Reshaping a nanobody against a DUF1491 family protein

The surface that the binder came to cover was a patch of helix, neighboring loops and short pieces of strand, with a mixture of charged and hydrophobic side chains. It belonged to a bacterial protein of the DUF1491 family, and the sequence used may represent just one domain.

The target sequence was: MTDDRIPTEIWVTAVMRQCMTKGIPVTVAHKGAIAAGTVMVKIFVQGQGCKLLNQSRDENGNLGWMDIFDGSLVEERKADDYIRRTTSRDPDIWVVEVEDKSGANPFEGKVF

The starting binder, a nanobody of 124 residues, was: DVQLVESGGGLVQPGGSLRLSCAYSGSTSGIEELDWYRQAPGKERELVAGIERNDETGADSTNYADSVKGRFTISRDSAKNTVYLQMNSLKPEDTAVYYCNAEVEIRRRAYDYWGQGTQVTVSS

The predicted pose of the binder on its target:
Amino acid sequence: MTDDRIPTEIWVTAVMRQCMTKGIPVTVAHKGAIAAGTVMVKIFVQGQGCKLLNQSRDENGNLGWMDIFDGSLVEERKADDYIRRTTSRDPDIWVVEVEDKSGANPFEGKVF
Amino acid sequence: DVQLVESGGGLVQPGGSLRLSCAYSGSTSGIEELDWYRQAPGKERELVAGIERNDETGADSTNYADSVKGRFTISRDSAKNTVYLQMNSLKPEDTAVYYCNAEVEIRRRAYDYWGQGTQVTVSS
């Protein structure tokens, strides 16, 4: 909370525009809370599988991303099942999907 | 960790039935989903059926591969820590090693645990 964080909707919209400019397919799979929802990113790496990153803070409180499958690429069904369970339990989260052969997180930031 | 042990595989004629069991044990409170997968020789492992509790309804939610819908039924008995796969109207293309899988959430990460597999052979 040290940074003046813009509303989550504005942040997601900005990142989606950047993806579109770069030709990276992007969509909002689940719309969360406008102001303060956290973000989960599904990264579909064509031909290899899915990475799923959840916005989180480390032990020092620094904002970053937790790799849900701990560095593994999983079949899309596994990622989608996790997303469905998570959004059912917490509808305030945002889920953004990208397709990118590099596997890069369009939101950037440290992966824990 | 979760340990999974499959049983109930065997040889059966086309049109026959088998019931597979998967006993799970260990740290089972974190299990989010229990699945049956299968792998035929030379093919990739594929989902057959999955079962999880639907938080909205409190009931189990099931899903099936198109190739087995209407023939296979997944169920579980939480009191016995066992998930079942009832396989009816078996076909030669159902021949595979069947694996039980548990997806477990531990400290907000998801982990997969696998059994050793049980062979199902459908042959005339």
């Amino acid at each position: 909370m040290t940074d003046d964080r813009i509303p989550t909707e504005i942040w997601v919209t900005a990142v989606m525009r950047q993806c579109m400019t770069k030709g990276i397919p992007v969509t909002v799979a689940h719309k969360g809370a406008i102001a303060a929802g956290t973000v989960m990113v599904k990264i579909f790496v064509q031909g290899q599988g899915c990475k799923l990153l959840n916005q989180s803070r480390d032990e020092n409180g620094n904002l970053g991303w937790m790799d849900i499958f701990d560095g593994s690429l999983v079949e899309e069904r596994k990622a989608d099942d996790y997303i469905r369970r998570t959004t059912s339990r917490d509808p305030d989260i945002w889920v953004v999907e990208v397709e990118d052969k590099s596997g890069a997180n369009p939101f950037e930031g440290k992966v824990f | 960790d979760v340990q999974l042990v499959e049983s109930g595989g065997g040889l059966v004629q086309p049109g026959g039935s088998l019931r597979l069991s998967c006993a799970y044990s260990g740290s089972t409170s974190g299990i989010e989903e229990l699945d049956w997968y299968r792998q035929a020789p030379g093919k990739e492992r594929e989902l057959v059926a999955g079962i999880e509790r639907n938080d909205e309804t409190g009931a189990d939610s099931t899903n099936y591969a198109d190739s087995v819908k209407g023939r296979f039924t997944i169920s579980r008995d939480s009191a016995k820590n066992t998930v079942y796969l009832q396989m009816n109207s078996l076909k030669p293309e159902d021949t595979a090693v069947y694996y039980c899988n548990a997806e477990v959430e531990i400290r907000r990460r998801a982990y997969d645990y696998w059994g050793q597999g049980t062979q199902v052979t459908v042959s005339s």

Every structure and every statement about binding here came from computation, not measurement. Residues were numbered consecutively along each chain, without an antibody numbering scheme. A script chose the substitutions and applied them to the best sequence so far, the working design, against which each new design was judged. At the outset, the nanobody had no reliable predicted position on the target.

The first design combined E52D in CDR2 with N101H in CDR3, and it came out behind in the prediction. It shortened an acidic side chain and exchanged an amide for an imidazole ring. Neither it nor the starting binder could be placed with confidence, so no contacts could explain the difference.

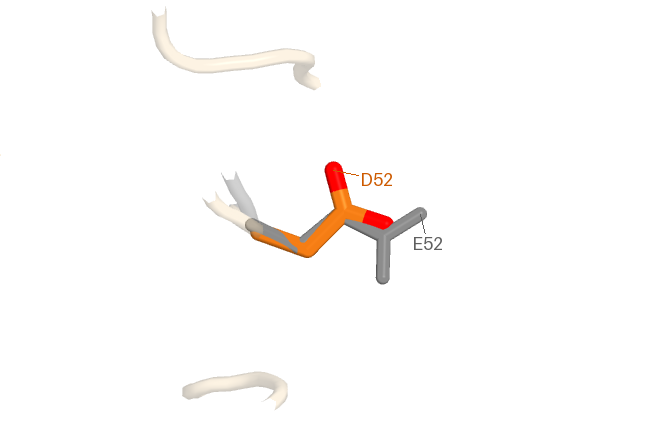
Binder substitution E52D, with no target residue near enough to draw; in the close-ups, old side chains are gray, new ones orange and target residues blue. In every panel, a dashed line is a polar contact in that particular model; some don't hold up in repeat predictions, and the text doesn't count them.

Next came D55F in CDR2 with N101G, E103Q and A110R in CDR3, a set predicted to be harmful. It removed negative charge and added an aromatic ring and an arginine. The binding mode remained uncertain, and the loss could not be traced to any one change.

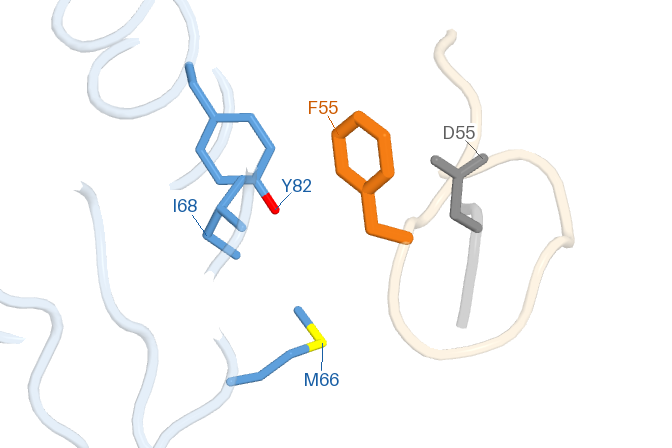
Binder substitution D55F, with target M66, I68 and Y82.

With N101A and A110P, both in CDR3, predicted binding was reduced. Proline restricts the backbone and has no amide hydrogen to donate, but without a dependable complex that was only a possible explanation.

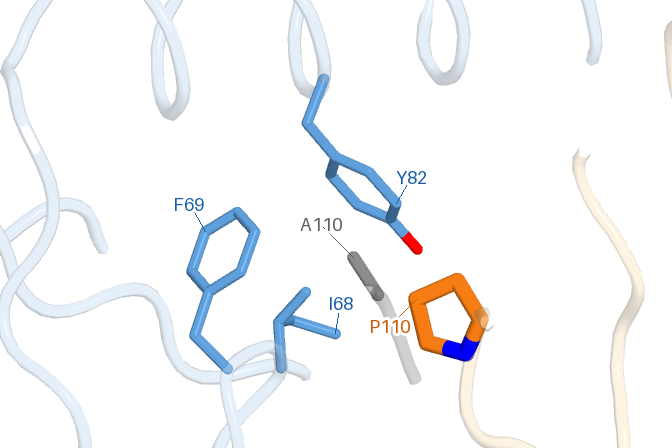
Binder substitution A110P, with target I68, F69 and Y82.

The pairing of E56D in CDR2 and D112Y in CDR3 was expected to reduce affinity. One acid became shorter and another became aromatic. There was still no trustworthy interface to interpret, and the starting sequence was retained.

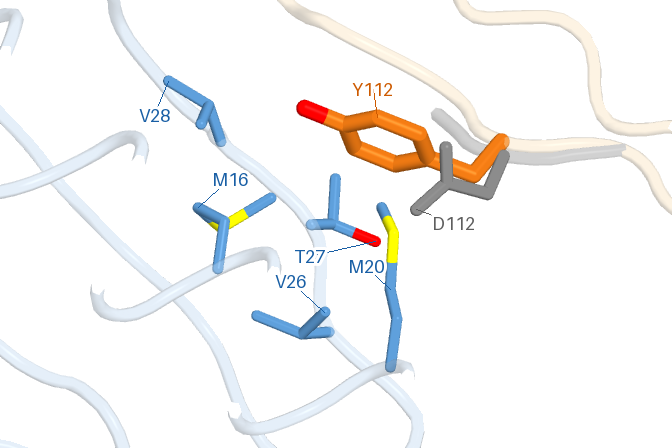
Binder substitution D112Y, with target M16, M20, V26, T27 and V28.

Another design brought together E32Y and E33W in CDR1, E52Q in CDR2 and N101Y in CDR3, and it fell behind in the prediction. Trading polar residues largely for aromatic ones did not settle the nanobody on the target, so the cause stayed unknown.

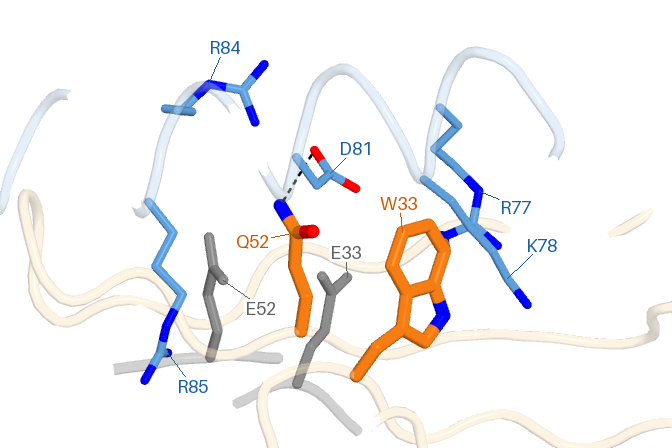
Binder substitutions E33W and E52Q, with target R77, K78, D81, R84 and R85.

E52Q was then combined with A110V, and predicted binding was greatly improved. A well-defined complex appeared. In CDR3, binder V110 rested against target I68, F69 and Y82, and its main chain formed a hydrogen bond with that of I68. Binder Q52 only grazed target D81, R84 and R85. A branched hydrophobic side chain plausibly filled that nonpolar patch better than alanine, although neither substitution was tested alone. This became the working design.

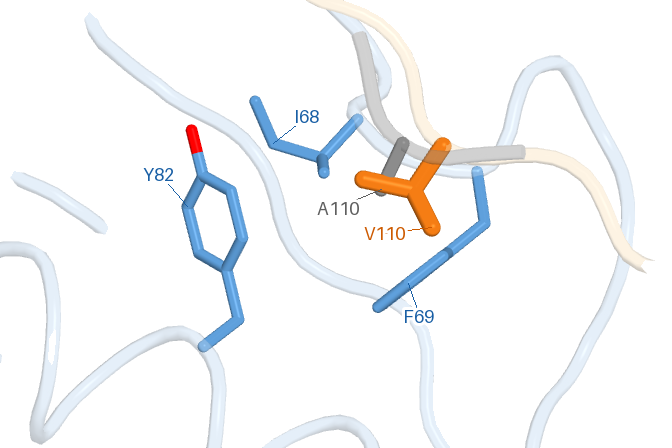
Binder substitution A110V, with target I68, F69 and Y82.

The CDR3 substitutions R108K, R109T, Y111V and D112E were together predicted to be very harmful. Beforehand, binder R108 had hydrogen-bonded to target S56 and lain against M66. Binder R109 had contacted target M66, formed a salt bridge with D70, and hydrogen-bonded to the backbone of target D67 and F112. Binder Y111 had leaned on and hydrogen-bonded to target D70, while binder D112 had paired with target K78. Afterward, no reliable complex remained. The stretch around V110 appeared to be an anchor, though the damage could not be apportioned.

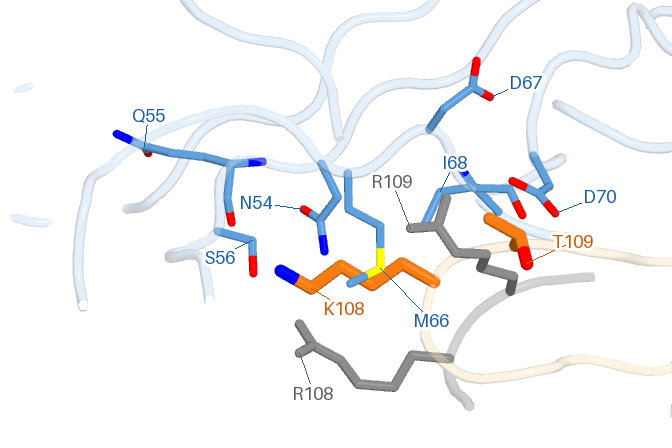
Binder substitutions R109T and R108K, with target N54, Q55, S56, M66, D67, I68 and D70.

E32L, alone in CDR1, was expected to enhance affinity substantially. The glutamate had merely brushed target R85 and R89, whereas leucine packed against R85. Elsewhere, binder Q52 gained a hydrogen bond to target R84. An acid beside arginines might have looked ideal, but this one had formed no salt bridge. Arginine also offers a hydrocarbon stem and a flat face, which leucine probably used to better effect. L32 was carried forward.

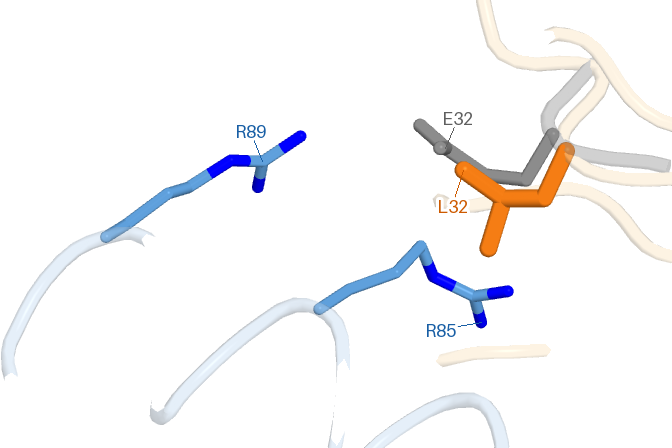
Binder substitution E32L, with target R85 and R89.

The single substitution D112F came out far behind in the prediction. Binder D112 gave up its salt bridge to target K78, and the new ring settled on target F69 and V74. Binder E33 and D35 picked up salt bridges to K78, and binder Q52 hydrogen-bonded to target D81. However, binder D35 lost target R77, and the framework residue Y37 lost its packing and hydrogen bond with target E75. Phenylalanine seemed to suit its immediate surroundings, so the cost may have lain in that wider rearrangement.

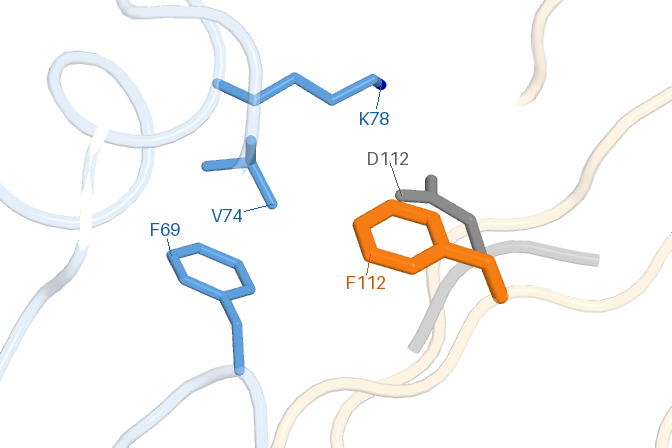
Binder substitution D112F, with target F69, V74 and K78.

N101Y on its own sharply reduced predicted binding. Tyrosine hydrogen-bonded to target K78 just as asparagine had, so the local contact explained little. Once again, binder D35 parted from target R77 and binder Y37 from target E75. The larger side chain may have disturbed the fit of its neighbors.

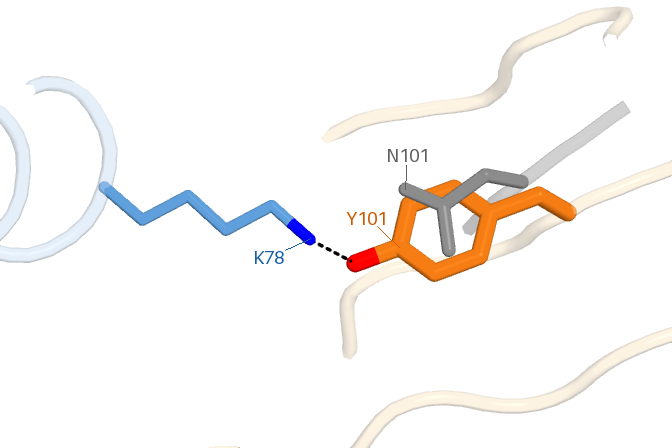
Binder substitution N101Y, with target K78.

A design carrying L32Y, N101W, R108M and D112Q was expected to reduce affinity greatly. The nanobody shifted on the target. Binder Y32 still lay against target R85, but W101 hardly reached target K78 and Q112 had no lasting partner. Binder M108 exchanged the arginine's contacts with target S56 and M66 for a backbone hydrogen bond to Y82. Binder E33 and E103 gained salt bridges to K78, yet the links from binder D35 to target R77 and binder Y37 to target E75 broke again. No single substitution could be blamed.

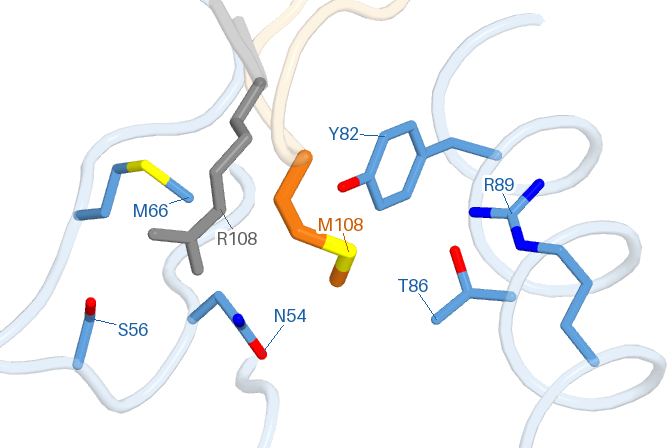
Binder substitution R108M, with target N54, S56, M66, Y82, T86 and R89.

When E56K accompanied D112F, predicted binding was essentially unchanged. Binder E56 had hydrogen-bonded to target S88, which the lysine scarcely touched. Binder F112 now packed on target K78 as well as F69 and V74, and binder E33, D35 and E103 all formed salt bridges with K78. Against that, binder Y37 lost its packing on target E75 and its hydrogen bond to R77, and binder N101 lost its bond to K78. E56K thus offset the predicted penalty of D112F alone, for reasons its own contacts did not reveal. The working design stayed as it was.

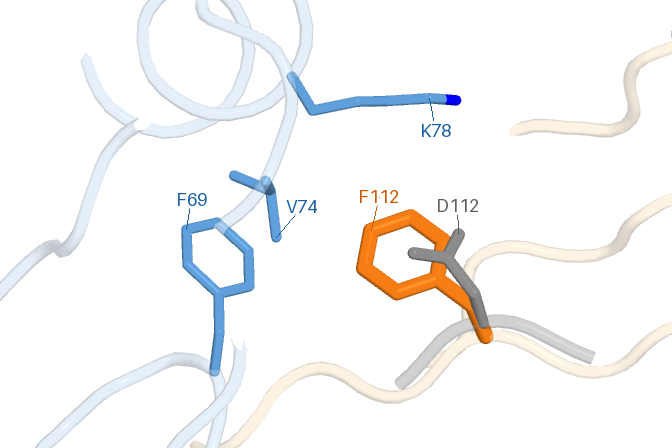
Binder substitution D112F, with target F69, V74 and K78.

R108T by itself was predicted to be strongly harmful. Like methionine before it, threonine made a backbone hydrogen bond to target Y82 and abandoned S56 and M66. Binder D35 gained a salt bridge to target K78, but binder R109 lost the backbone of target F112, binder E103 lost target R85, and binder Y37 lost target R77. Arginine's combination of reach and a hydrogen-bonding tip probably helped to hold the whole loop in place.

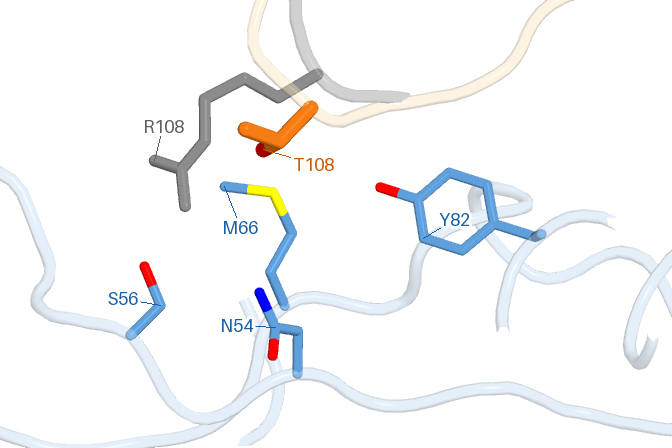
Binder substitution R108T, with target N54, S56, M66 and Y82.

L32N, E33T, D55N and D112E together finished well behind in the prediction. They removed the leucine on target R85 and the acids that had paired binder position 33 with target R77 and binder position 55 with target R89. They also lengthened the acid facing target K78. The complex could no longer be placed reliably, perhaps because so much of the grip on the basic helix had changed at once.

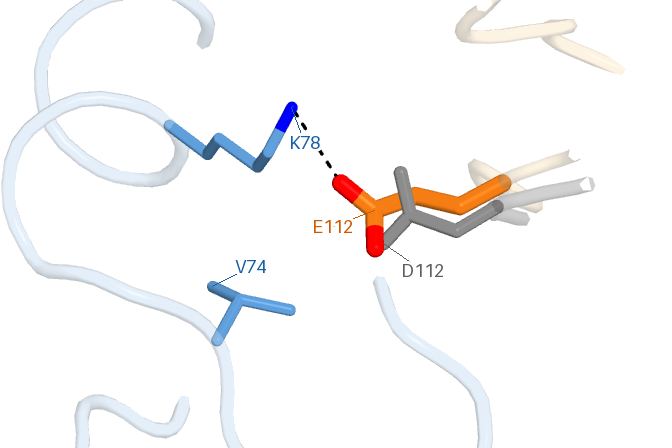
Binder substitution D112E, with target V74 and K78.

For D35Q, D55E, E103T and R109W, predicted binding was severely reduced. The original binder residues had all made salt bridges: D35 with target R77, D55 with R89, E103 with R85, and R109 with D70. Only position 55 kept its charge, and tryptophan could not readily reproduce arginine's hydrogen bonding. No dependable binding mode survived, and the individual contributions remained unresolved.

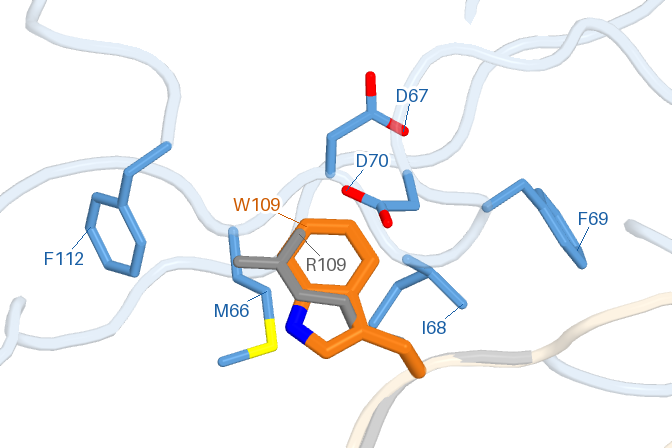
Binder substitution R109W, with target M66, D67, I68, F69, D70 and F112.

The combination of Q52E, N54D, E105M and D112F was predicted to be helpful. Restoring glutamate at binder position 52 turned hydrogen bonds with target R84 and R85 into salt bridges. Binder D54, like the asparagine, had no steady partner, and M105, like the glutamate, only skimmed target Y82. Binder F112 lay on target F69, V74 and K78. Binder E33 gained salt bridges to target K78 and R85, and D35 gained K78, while binder N101 lost its hydrogen bond to that lysine.

This time, unlike in the earlier designs with D112F, binder Y37 kept its contacts. That and the better charge pairing could have explained the gain, but no substitution earned the credit alone. All of them entered the working design.

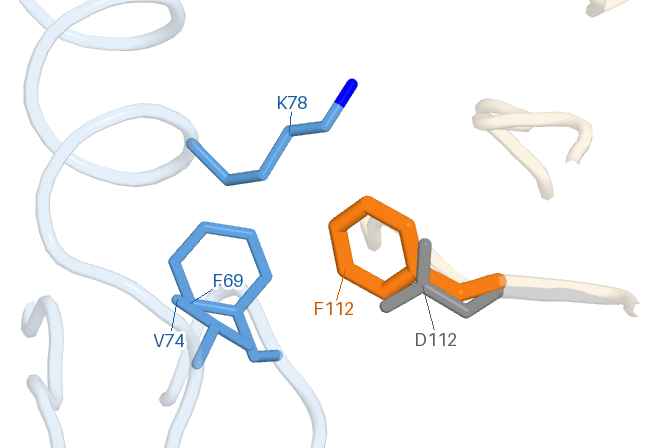
Binder substitution D112F, with target F69, V74 and K78.

L32E with V104T was expected to lower affinity markedly. Back at binder position 32, glutamate again only brushed target R85 and R89, where leucine had packed on R85. Binder position 104 made no steady target contact with either side chain. Binder E103 moved away from the like charge of target D81, but that did not compensate. The result agreed with the earlier gain from E32L, although an indirect effect of V104T was possible.

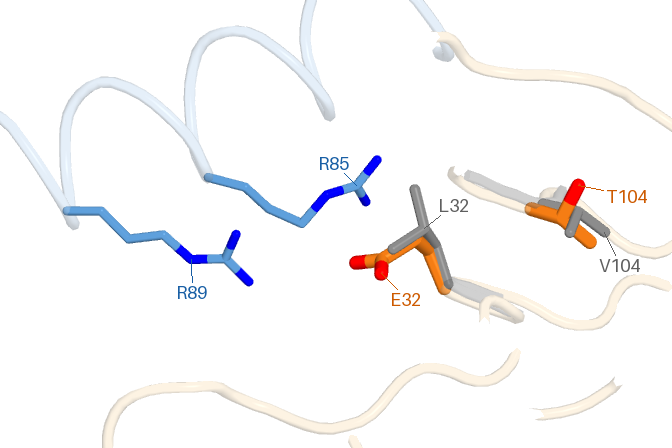
Binder substitutions L32E and V104T, with target R85 and R89.

N101K, made alone, came out a long way behind in the prediction. Binder N101 had been only lightly touching target K78, yet with lysine the complex became uncertain. A long, positive side chain may have repelled K78 or crowded the binder acids around it. Together with N101Y, this suggested that the position had little room to spare.

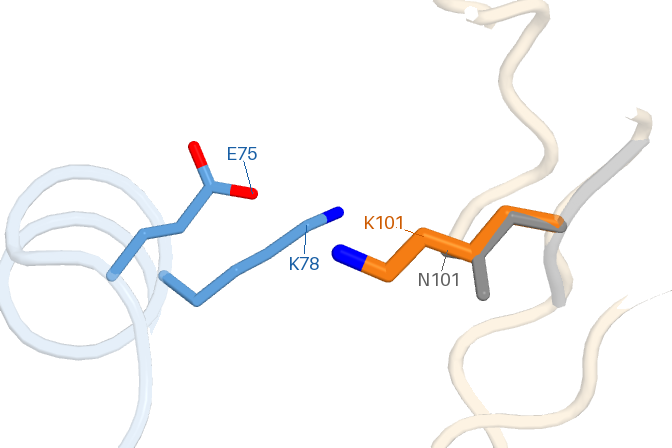
Binder substitution N101K, with target E75 and K78.

The substitution E33F was predicted to be highly harmful. Binder E33 had formed salt bridges with target R77, K78 and R85, despite sitting near the negative D81. Phenylalanine packed against D81 and R85 but offered no charge. Hydrophobic packing, favored next door at position 32, was apparently a poor exchange here.

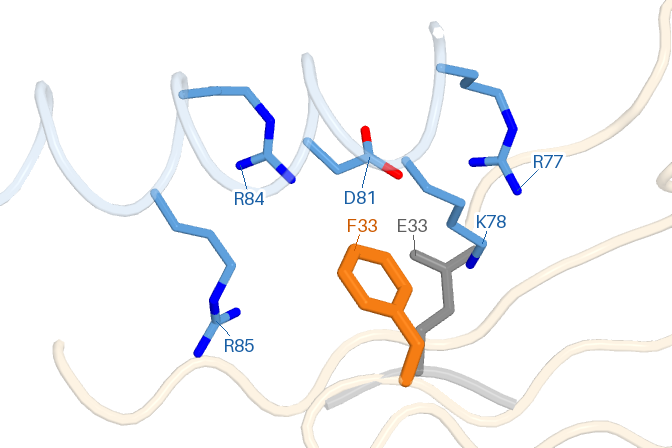
Binder substitution E33F, with target R77, K78, D81, R84 and R85.

The best design overall was the one made with Q52E, N54D, E105M and D112F. It had a confidently modelled interface and far better predicted binding than the start, from which it differed by E32L, N54D, E105M, A110V and D112F. Position 52 had returned to its original glutamate.

Its sequence was: DVQLVESGGGLVQPGGSLRLSCAYSGSTSGILELDWYRQAPGKERELVAGIERDDETGADSTNYADSVKGRFTISRDSAKNTVYLQMNSLKPEDTAVYYCNAEVMIRRRVYFYWGQGTQVTVSS

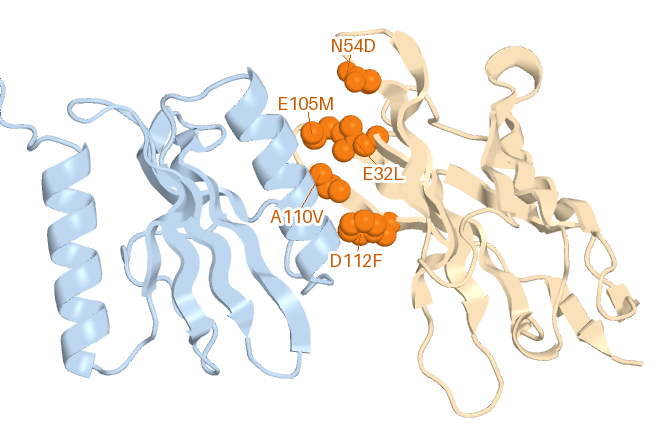
The whole final complex, with the target pale blue, the binder pale orange and the side chains that differ from the start shown as orange spheres.

Taken together, the predictions favored a binder that met each part of this surface with different chemistry. Facing the basic helix residues R77, K78, R84 and R85, they favored acids at binder positions 33, 35, 52 and 103, with the most direct evidence for E33. They preferred leucine at binder position 32, lying against target R85. The framework contributed too, with binder Y37 hydrogen-bonding to target E75 and R77, and binder L47 resting on R77.

Along the target's strand and loop, the predictions favored binder R108 reaching S56 and M66, R109 and Y111 engaging D70, and a compact hydrophobic V110 against I68, F69 and Y82. Phenylalanine at binder position 112 could cover target F69, V74 and K78, but came out ahead only in company with other substitutions. The predictions argued against bulky or positive side chains at binder position 101, replacing R108, stripping away the acids that faced the helix, and any local gain that pulled binder D35 and Y37 away from their partners.